Mutations in an antibody Fv against UPF0178 protein DCR13_04170

The target, UPF0178 protein DCR13_04170 from Gammaproteobacteria: MIIWVDADACPKPIKAILIRNAQKRHIDTYFIANHSVSLPPSTFLKKYQVAQGFDMADNAILQRLQAGDILVSQDIPLAAEAITIGAQVITPRGERYTEDNIAMALSQRNAMTALRDLGVVTGGVKAFSQIDSKRFADNLTLLFNQHQL

The starting Fv, numbered sequentially along each chain: VH: DVQLQESGPSLVKPSQTLSLTCSVTGDLKFLGIWSWIRKFPGNRLEYMGYVTSLGLIYYNPSLKSRISITRDTSKNQYYLDLNSVTTEDTATYYCANLQNDYWGQGTLVTVSA VL: DIVLTQSPATLSVTPGNSVSLSCRASQSVDDDLHWYQQKSHESPRLLIKYATTLESGIPSRFSGSGSGTDFTLSINSVETEDFGMYFCQQNINFPTTFGGGTKLEIK

The predicted pose of the binder on its target:
């Protein structure tokens, strides 16, 4: 099992949680970004810097992702692809995407994008908070328990 | 289990479009990415691109102006079109799901006048 | 693109002897290097993933080592079924690239 992190939009608290769990549990964890990612020295922490460009990080993740891996990403279209591969998806805010809920998540995302393009909804998301960090940590632990880690 | 089979013409004339079909049978659960790879005379392998079962496509930049990869999920078929071929496109063409190490048998396509 | 250089191009060996095949990358690929075997008239088969991890069903006489730019595939006590082509592949940067291959043949 490998953890793949879409690091271009990964909050610092989530990065810290991932770093601690990779070292504690001895899980290979790859941070994929179009910028340099600062990581402590560890054989379990790896980074790949991709070229800047639309979908470059997504392509890098999809080409490596295998069934049973974990994807950390907020990109709902990428999550849908990951689920067809048999990976498990958790967002930086701690939401799990599965076969059962991904179609609804895509539909809601597409509806919100259309409303924003029309100017009906002004585009702010809630600020990232300690509640988000706790939910992520708790749900990540549940994923590890399902794999008996 | 899972079987992949390439089909299409074995001879294509220069400047024409090379068109191949990958037919997939068996248990396709978790097989979401379908790649095309070719092997040139002299054993050089080149990754050409992929299509996902959901329709996401990515092409090797060296081929981007000439390549098209499409799918028909109702038939479990994946298609390669390579435009404006030259003799340098002579190769054995494979379809594959690399994540699970599934490969077709390969089909030799010769580009010759 | 990342260039993978395999050496030697051809390696002749008597069955029962051990061999090592080399793959060198033009830039670091960390551990994202994989080894394939291709026998005559067959499709490629994955042997080693992430430089050192033996794929399920592959005989333990195969092993991989290295990281960064220099990698080795080792075959202890070569068997007649092992003759064919061997390719390394990097997947750290798209497009994925392959080495030029090493032909393992009977001496």
């Amino acid at each position: 099992m490998i953890i793949w992190v879409d690091a271009d939009a990964c909050p610092k608290p989530i990065k810290a949680i991932l770093i601690r769990n990779a070292q504690k549990r001895h899980i290979d964890t790859y941070f994929i970004a179009n910028h340099s990612v600062s990581l402590p020295p560890s054989t379990f922490l790896k980074k790949y810097q991709v070229a800047q460009g639309f979908d470059m990080a997504d392509n890098a993740i999809l080409q490596r992702l295998q069934a049973g891996d974990i994807l950390v990403s907020q990109d709902i279209p990428l999550a849908a692809e990951a689920i067809t591969i048999g990976a498990q998806v958790i967002t930086p805010r701690g939401e799990r995407y599965t076969e059962d809920n991904i179609a609804m998540a895509l539909s809601q995302r597409n509806a919100m994008t259309a409303l924003r393009d029309l100017g009906v909804v002004t585009g702010g998301v809630k600020a990232f908070s300690q509640i988000d960090s706790k939910r992520f940590a708790d749900n990540l632990t549940l994923l590890f328990n399902q794999h008996q880690l | 289990d899972v079987q992949l089979q390439e089909s299409g013409p074995s001879l294509v004339k220069p400047s024409q479009t090379l068109s191949l079909t990958c037919s997939v049978t068996g248990d396709l659960k978790f097989l979401g990415i379908w790649s095309w790879i070719r092997k040139f005379p002299g054993n050089r392998l080149e990754y050409m691109g992929y299509v996902t079962s959901l329709g996401l496509i990515y092409y090797n930049p060296s081929l981007k102006s000439r390549i098209s990869i499409t799918r028909d999920t109702s038939k479990n078929q994946y298609y390669l079109d390579l435009n404006s071929v030259t003799t340098e496109d002579t190769a054995t063409y494979y379809c594959a799901n690399l994540q699970n190490d599934y490969w077709g048998q390969g089909t030799l396509v010769t580009v010759s006048a | 693109d990342i260039v993978l250089t395999q050496s030697p191009a051809t390696l002749s060996v008597t069955p029962g002897n051990s061999v090592s095949l080399s793959c060198r990358a033009s830039q670091s690929v960390d551990d994202d290097l994989h080894w394939y075997q291709q026998k005559s008239h067959e499709s490629p088969r994955l042997l080693i993933k992430y430089a050192t991890t033996l794929e399920s069903g592959i005989p333990s006489r195969f092993s991989g080592s290295g990281s960064g730019t220099d990698f080795t595939l080792s075959i202890n006590s070569v068997e007649t079924e092992d003759f064919g082509m061997y390719f390394c592949q990097q997947n750290i940067n798209f497009p994925t690239t392959f080495g030029g291959g090493t032909k393992l043949e009977i001496k």

All structures and outcomes here are computed, and none has been measured in an assay.

1. Is VL N93G expected to raise or lower binding relative to the starting design? Prediction: neither. In CDR-L3, Asn93 only grazes the target's Gln49 and Arg64, so little is given up. Gly93 makes a backbone hydrogen bond to target Tyr48, while VH Leu56 loses contact with target Glu81. The starting design stays.

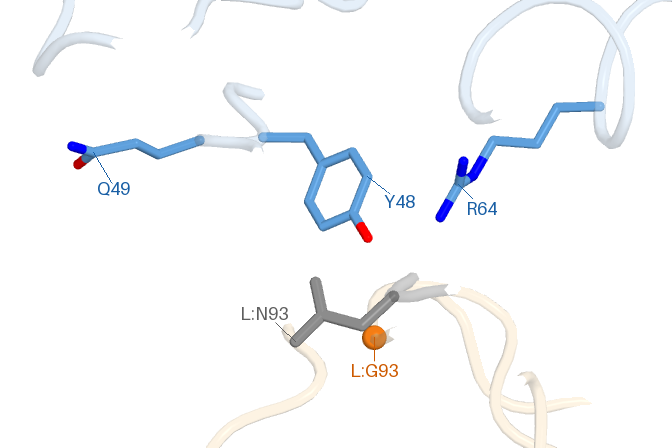
VL N93G near Tyr48, Gln49 and Arg64, with the old side chain gray, the new one orange and target residues blue. In every panel, a dashed line is a polar contact in that particular model; the discussion ignores those that don't recur across predictions.

2. Is the VL F94S variant a poorer binder than the starting design? Prediction: no, an equivalent one. Phe94 in CDR-L3 rests against Gln63 on a target helix, whereas Ser94 hydrogen-bonds to Asn59 one turn away. The polar contact seems to make up for the lost packing. The mutation is not kept.

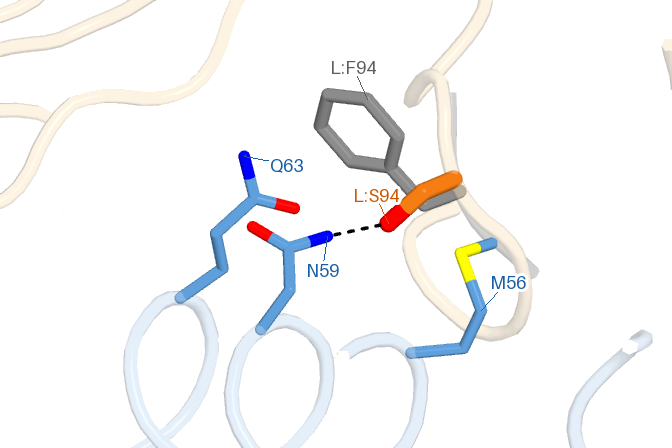
VL F94S with target Met56, Asn59 and Gln63.

3. Where does the variant with VH F30N and I33D stand against the starting design? Prediction: far behind, with no reliable bound structure. In CDR-H1, Phe30 covers the target's Ile85 and Gly86, and Ile33 touches its Leu62 and Ile85. Polar and charged replacements probably suit this hydrophobic patch badly, though the two effects cannot be separated. Both are dropped.

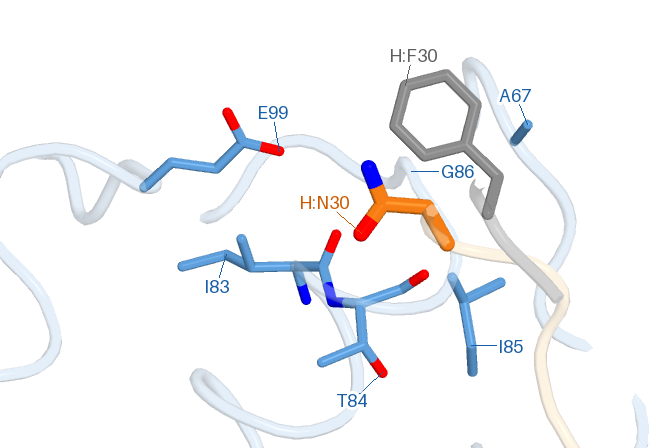
VH F30N, laid onto the earlier design's pose, near target Ala67, Thr84, Ile85 and Gly86.

4. Tighter or looser binding after VL I92H and F94Y? Prediction: much looser, and the complex cannot be modelled with confidence. In CDR-L3, Ile92 lies against target Tyr48 and bonds through its backbone to Arg64, while Phe94 meets Gln63. Histidine may pack less well, or tyrosine's hydroxyl may lack room, but the contacts do not settle it. Neither is kept.

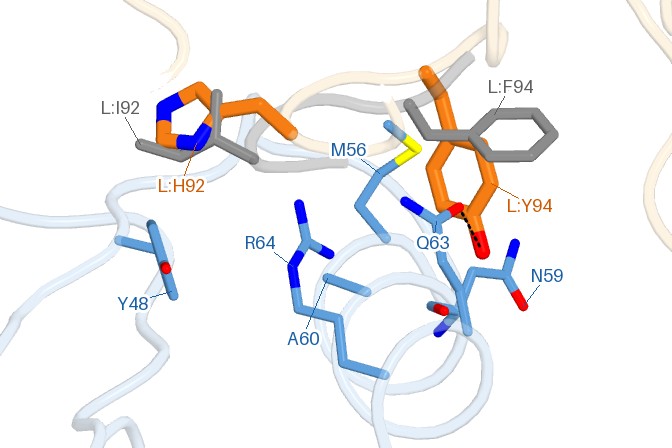
VL F94Y and I92H among target Tyr48, Asn59, Gln63 and Arg64.

5. Does the variant with VH I33L and L56R count as stronger, weaker or unchanged? Prediction: a stronger binder. Leu56 in CDR-H2 touches only target Glu81. Arg56 keeps that contact, adds Leu62, hydrogen-bonds to Asn59 and forms salt bridges with Asp55 and Asp58. Leu33 stays on target Leu62 and trades Ile85 for Gln63, and VH Gln99 gains a bond to the backbone of target Leu65. A long cation plausibly suits the acidic patch, although neither mutation is tried alone. This pair becomes the best design so far.

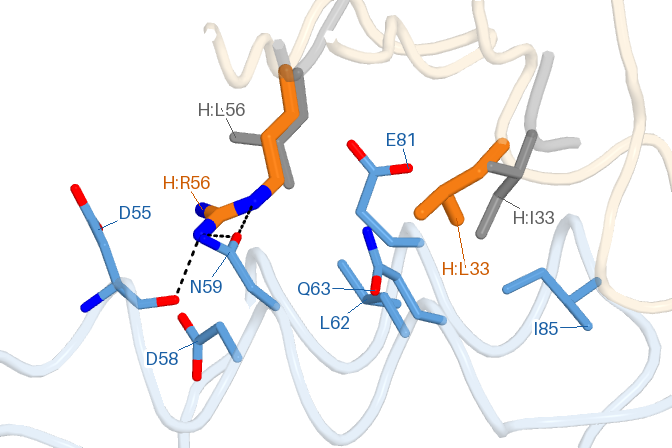
VH L56R and I33L with target Asp55, Asp58, Asn59, Leu62, Gln63, Glu81 and Ile85.

6. True or false: the VH L54D variant binds less tightly than the best design so far. Prediction: true, by a wide margin, and no dependable pose emerges. Leu54 in CDR-H2 sits on Ala80, Glu81 and Thr84 of a target helix. Aspartate likely gives up that nonpolar cover and brings a repelling charge next to Glu81. Leu54 stays.

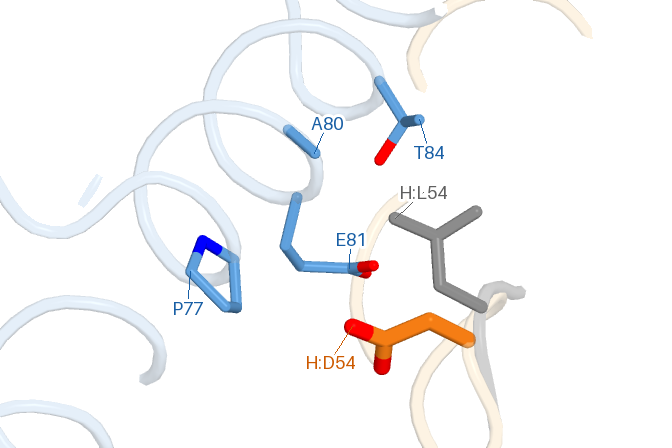
VH L54D beside target Pro77, Ala80, Glu81 and Thr84.

7. Would VL K49W be expected to raise or lower binding? Prediction: lower it, most likely. Framework Lys49 has no lasting contact with the target, and Trp49 reaches its Gln66. Other contacts form, including a salt bridge from VH Arg56 to target Glu81, but VH Phe30, VH Leu33 and VL Asp30 lose their packing on target Ala67, Gln63 and Tyr48, respectively. The bulky ring may disturb the fit more than it helps. It is not kept.

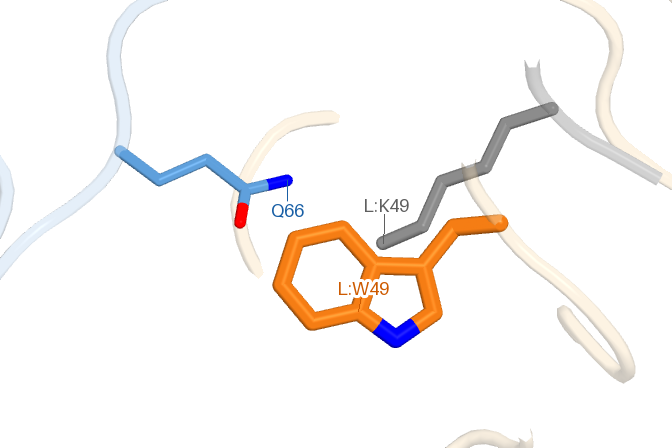
VL K49W next to target Gln66.

8. Is the VH Y50N variant a poorer binder than the best design so far? Prediction: no, about equal. Tyr50 in CDR-H2 hydrogen-bonds to target Asn59 and leans on Gln63, and the shorter Asn50 hardly reaches either. VH Arg56 and VL Phe94 also lose contacts with these two residues. New hydrogen bonds from VH Ser53 to target Glu81 and Thr84 may compensate. Tyr50 stays.

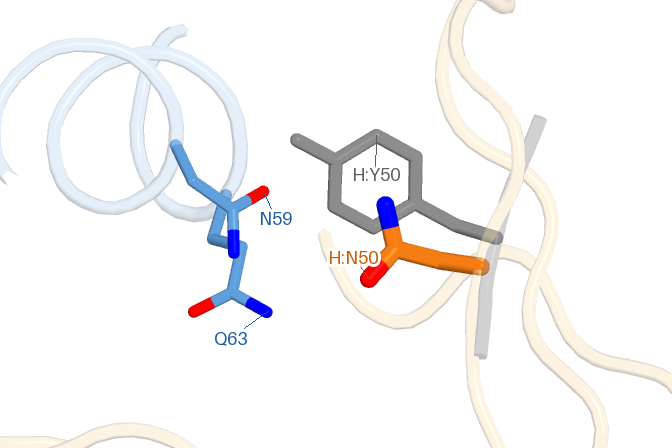
VH Y50N with target Asn59 and Gln63.

9. Where does VL T96L stand relative to the best design so far? Prediction: ahead of it. Thr96 in CDR-L3 makes no consistent target contact, whereas Leu96 packs against Gln63, which VH Leu33 now leaves. VL Asp31 also settles against target Tyr48. The longer nonpolar side chain probably fills space beside the target helix that threonine cannot. T96L is carried forward.

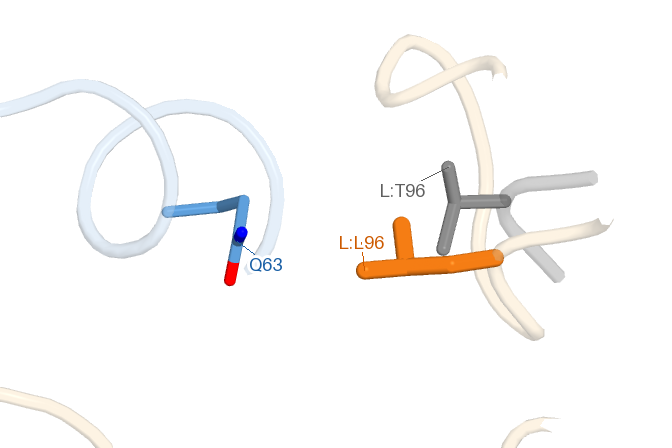
VL T96L beside target Gln63.

10. Tighter or looser binding after VL N91G? Prediction: tighter. Asn91 in CDR-L3 touches target Gln63 and bonds through its backbone to Arg64, while Gly91 only brushes Arg64. However, VL His34 gains a hydrogen bond to that arginine, which suggests that removing the side chain lets a neighbor engage it better. N91G joins the best design so far.

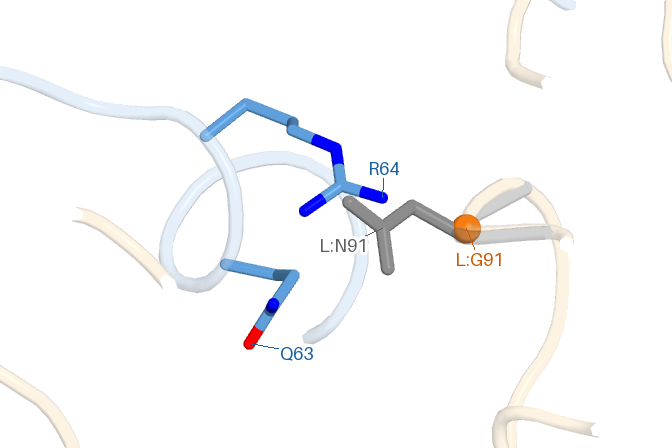
VL N91G with target Gln63 and Arg64.

11. Does the variant with VH R56Y and VL G91D count as stronger, weaker or unchanged? Prediction: a far weaker binder, with no trustworthy pose. Tyrosine cannot reproduce Arg56's salt bridge to target Asp55. Aspartate at VL 91 might seem a partner for target Arg64, but it restores a side chain where removing one helps. Either mutation could be responsible, and both are dropped.

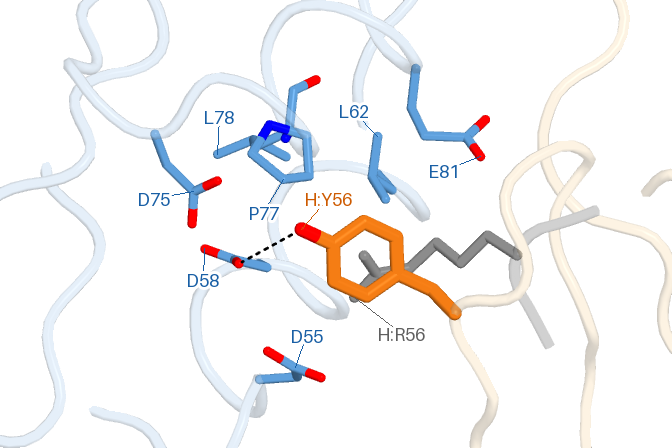
VH R56Y near target Asp55, Asp58, Leu62 and Glu81.

12. True or false: the variant with VH F30M and VL D31Q binds less tightly than the best design so far. Prediction: true. Met30 covers the same target residues as Phe30: Ala67, Ile85 and Gly86. In CDR-L1, Asp31 has a salt bridge to target Lys46 and a hydrogen bond to Tyr48, but neutral Gln31 merely skims Lys46. VL Asn93 also leaves target Met56. The lost charge is the likelier cause, though it is not isolated. Neither mutation is kept.

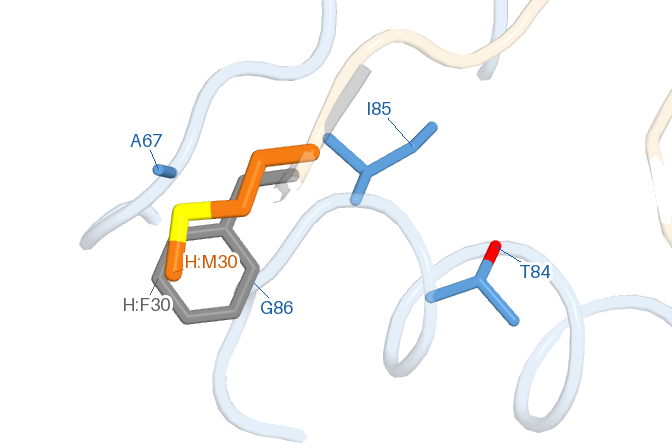
VH F30M with target Ala67, Thr84, Ile85 and Gly86.

13. Would VL D32R be expected to raise or lower binding? Prediction: lower it, most likely. Asp32 in CDR-L1 packs against target Tyr48 and forms a salt bridge with Arg64. Arg32 lies on target Trp4 instead, and the Fv shifts, making some new VH contacts but losing those of VH Leu33 with Leu62 and VH Arg56 with Glu81. Repulsion from Arg64 probably drives the move. Asp32 stays.

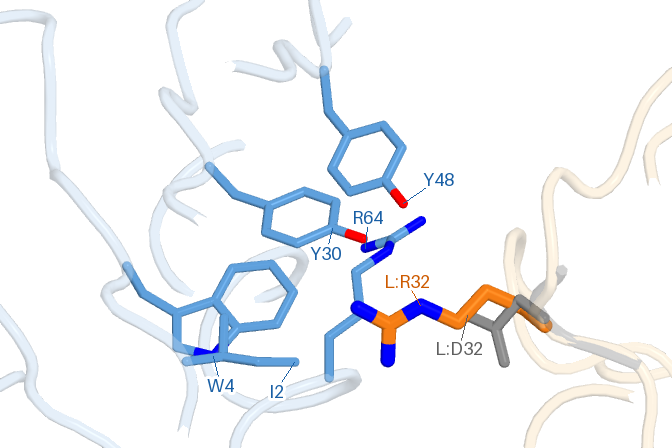
VL D32R, with the old binder laid onto the new pose, near target Trp4, Tyr30, Tyr48 and Arg64.

14. Is the variant with VL D30S and H34N a poorer binder than the best design so far? Prediction: no, a better one. In CDR-L1, Ser30 keeps Asp30's contact with target Tyr48 and adds a hydrogen bond to the Lys47 backbone. Asn34 keeps His34's hydrogen bond to target Arg64 without packing on it. VL Asp31 gains a bond to target Tyr30 and VH Arg56 a salt bridge to Asp58, while a few other contacts lapse. Small polar side chains may fit better here, but the credit cannot be divided. Both are kept.

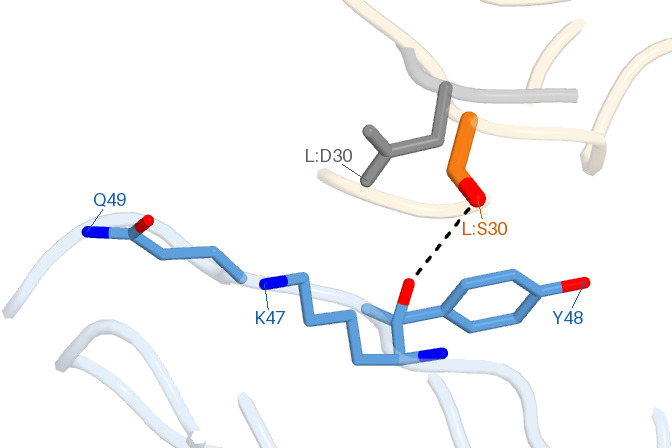
VL D30S beside target Lys47, Tyr48 and Gln49.

The best design overall carries VH I33L and L56R with VL D30S, H34N, N91G and T96L. It is predicted to bind far better than the start, through a confidently modelled interface.

Its sequence: VH: DVQLQESGPSLVKPSQTLSLTCSVTGDLKFLGLWSWIRKFPGNRLEYMGYVTSLGRIYYNPSLKSRISITRDTSKNQYYLDLNSVTTEDTATYYCANLQNDYWGQGTLVTVSA VL: DIVLTQSPATLSVTPGNSVSLSCRASQSVSDDLNWYQQKSHESPRLLIKYATTLESGIPSRFSGSGSGTDFTLSINSVETEDFGMYFCQQGINFPLTFGGGTKLEIK

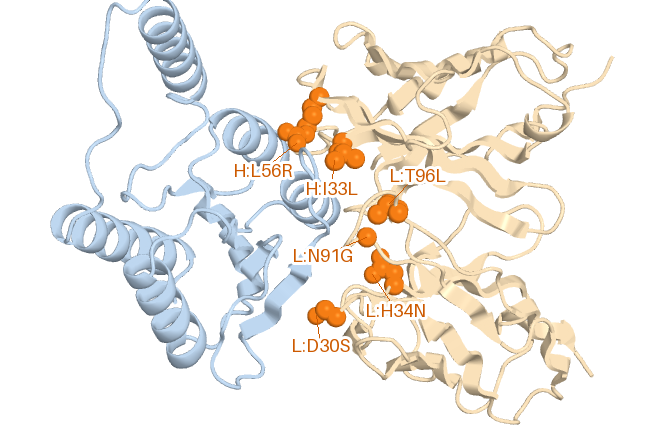
The final complex, with the target pale blue, the binder pale orange and side chains that differ from the start as orange spheres.

On VH, the predictions favor hydrophobic side chains at 30, 33 and 54, covering the target's Ile85, Leu62 and the helix face from Ala80 to Thr84. They also favor arginine at 56, facing target Asp55 and Asp58. On VL, they favor aspartates at 31 and 32 for target Lys46 and Arg64, small polar residues at 30 and 34, isoleucine at 92 against target Tyr48, glycine at 91, and leucine at 96 against target Gln63. The support for VH 30, 33 and 56 and VL 30, 31, 34 and 92 comes from paired mutations and is less certain. VH 50 and VL 93 and 94 each tolerate a smaller residue.

The predictions argue against an acid at VH 54, a positive charge at VL 32 and tryptophan at VL 49. More tentatively, they discourage polar replacements on the hydrophobic patch under CDR-H1 and the loss of charge at VH 56 or VL 31.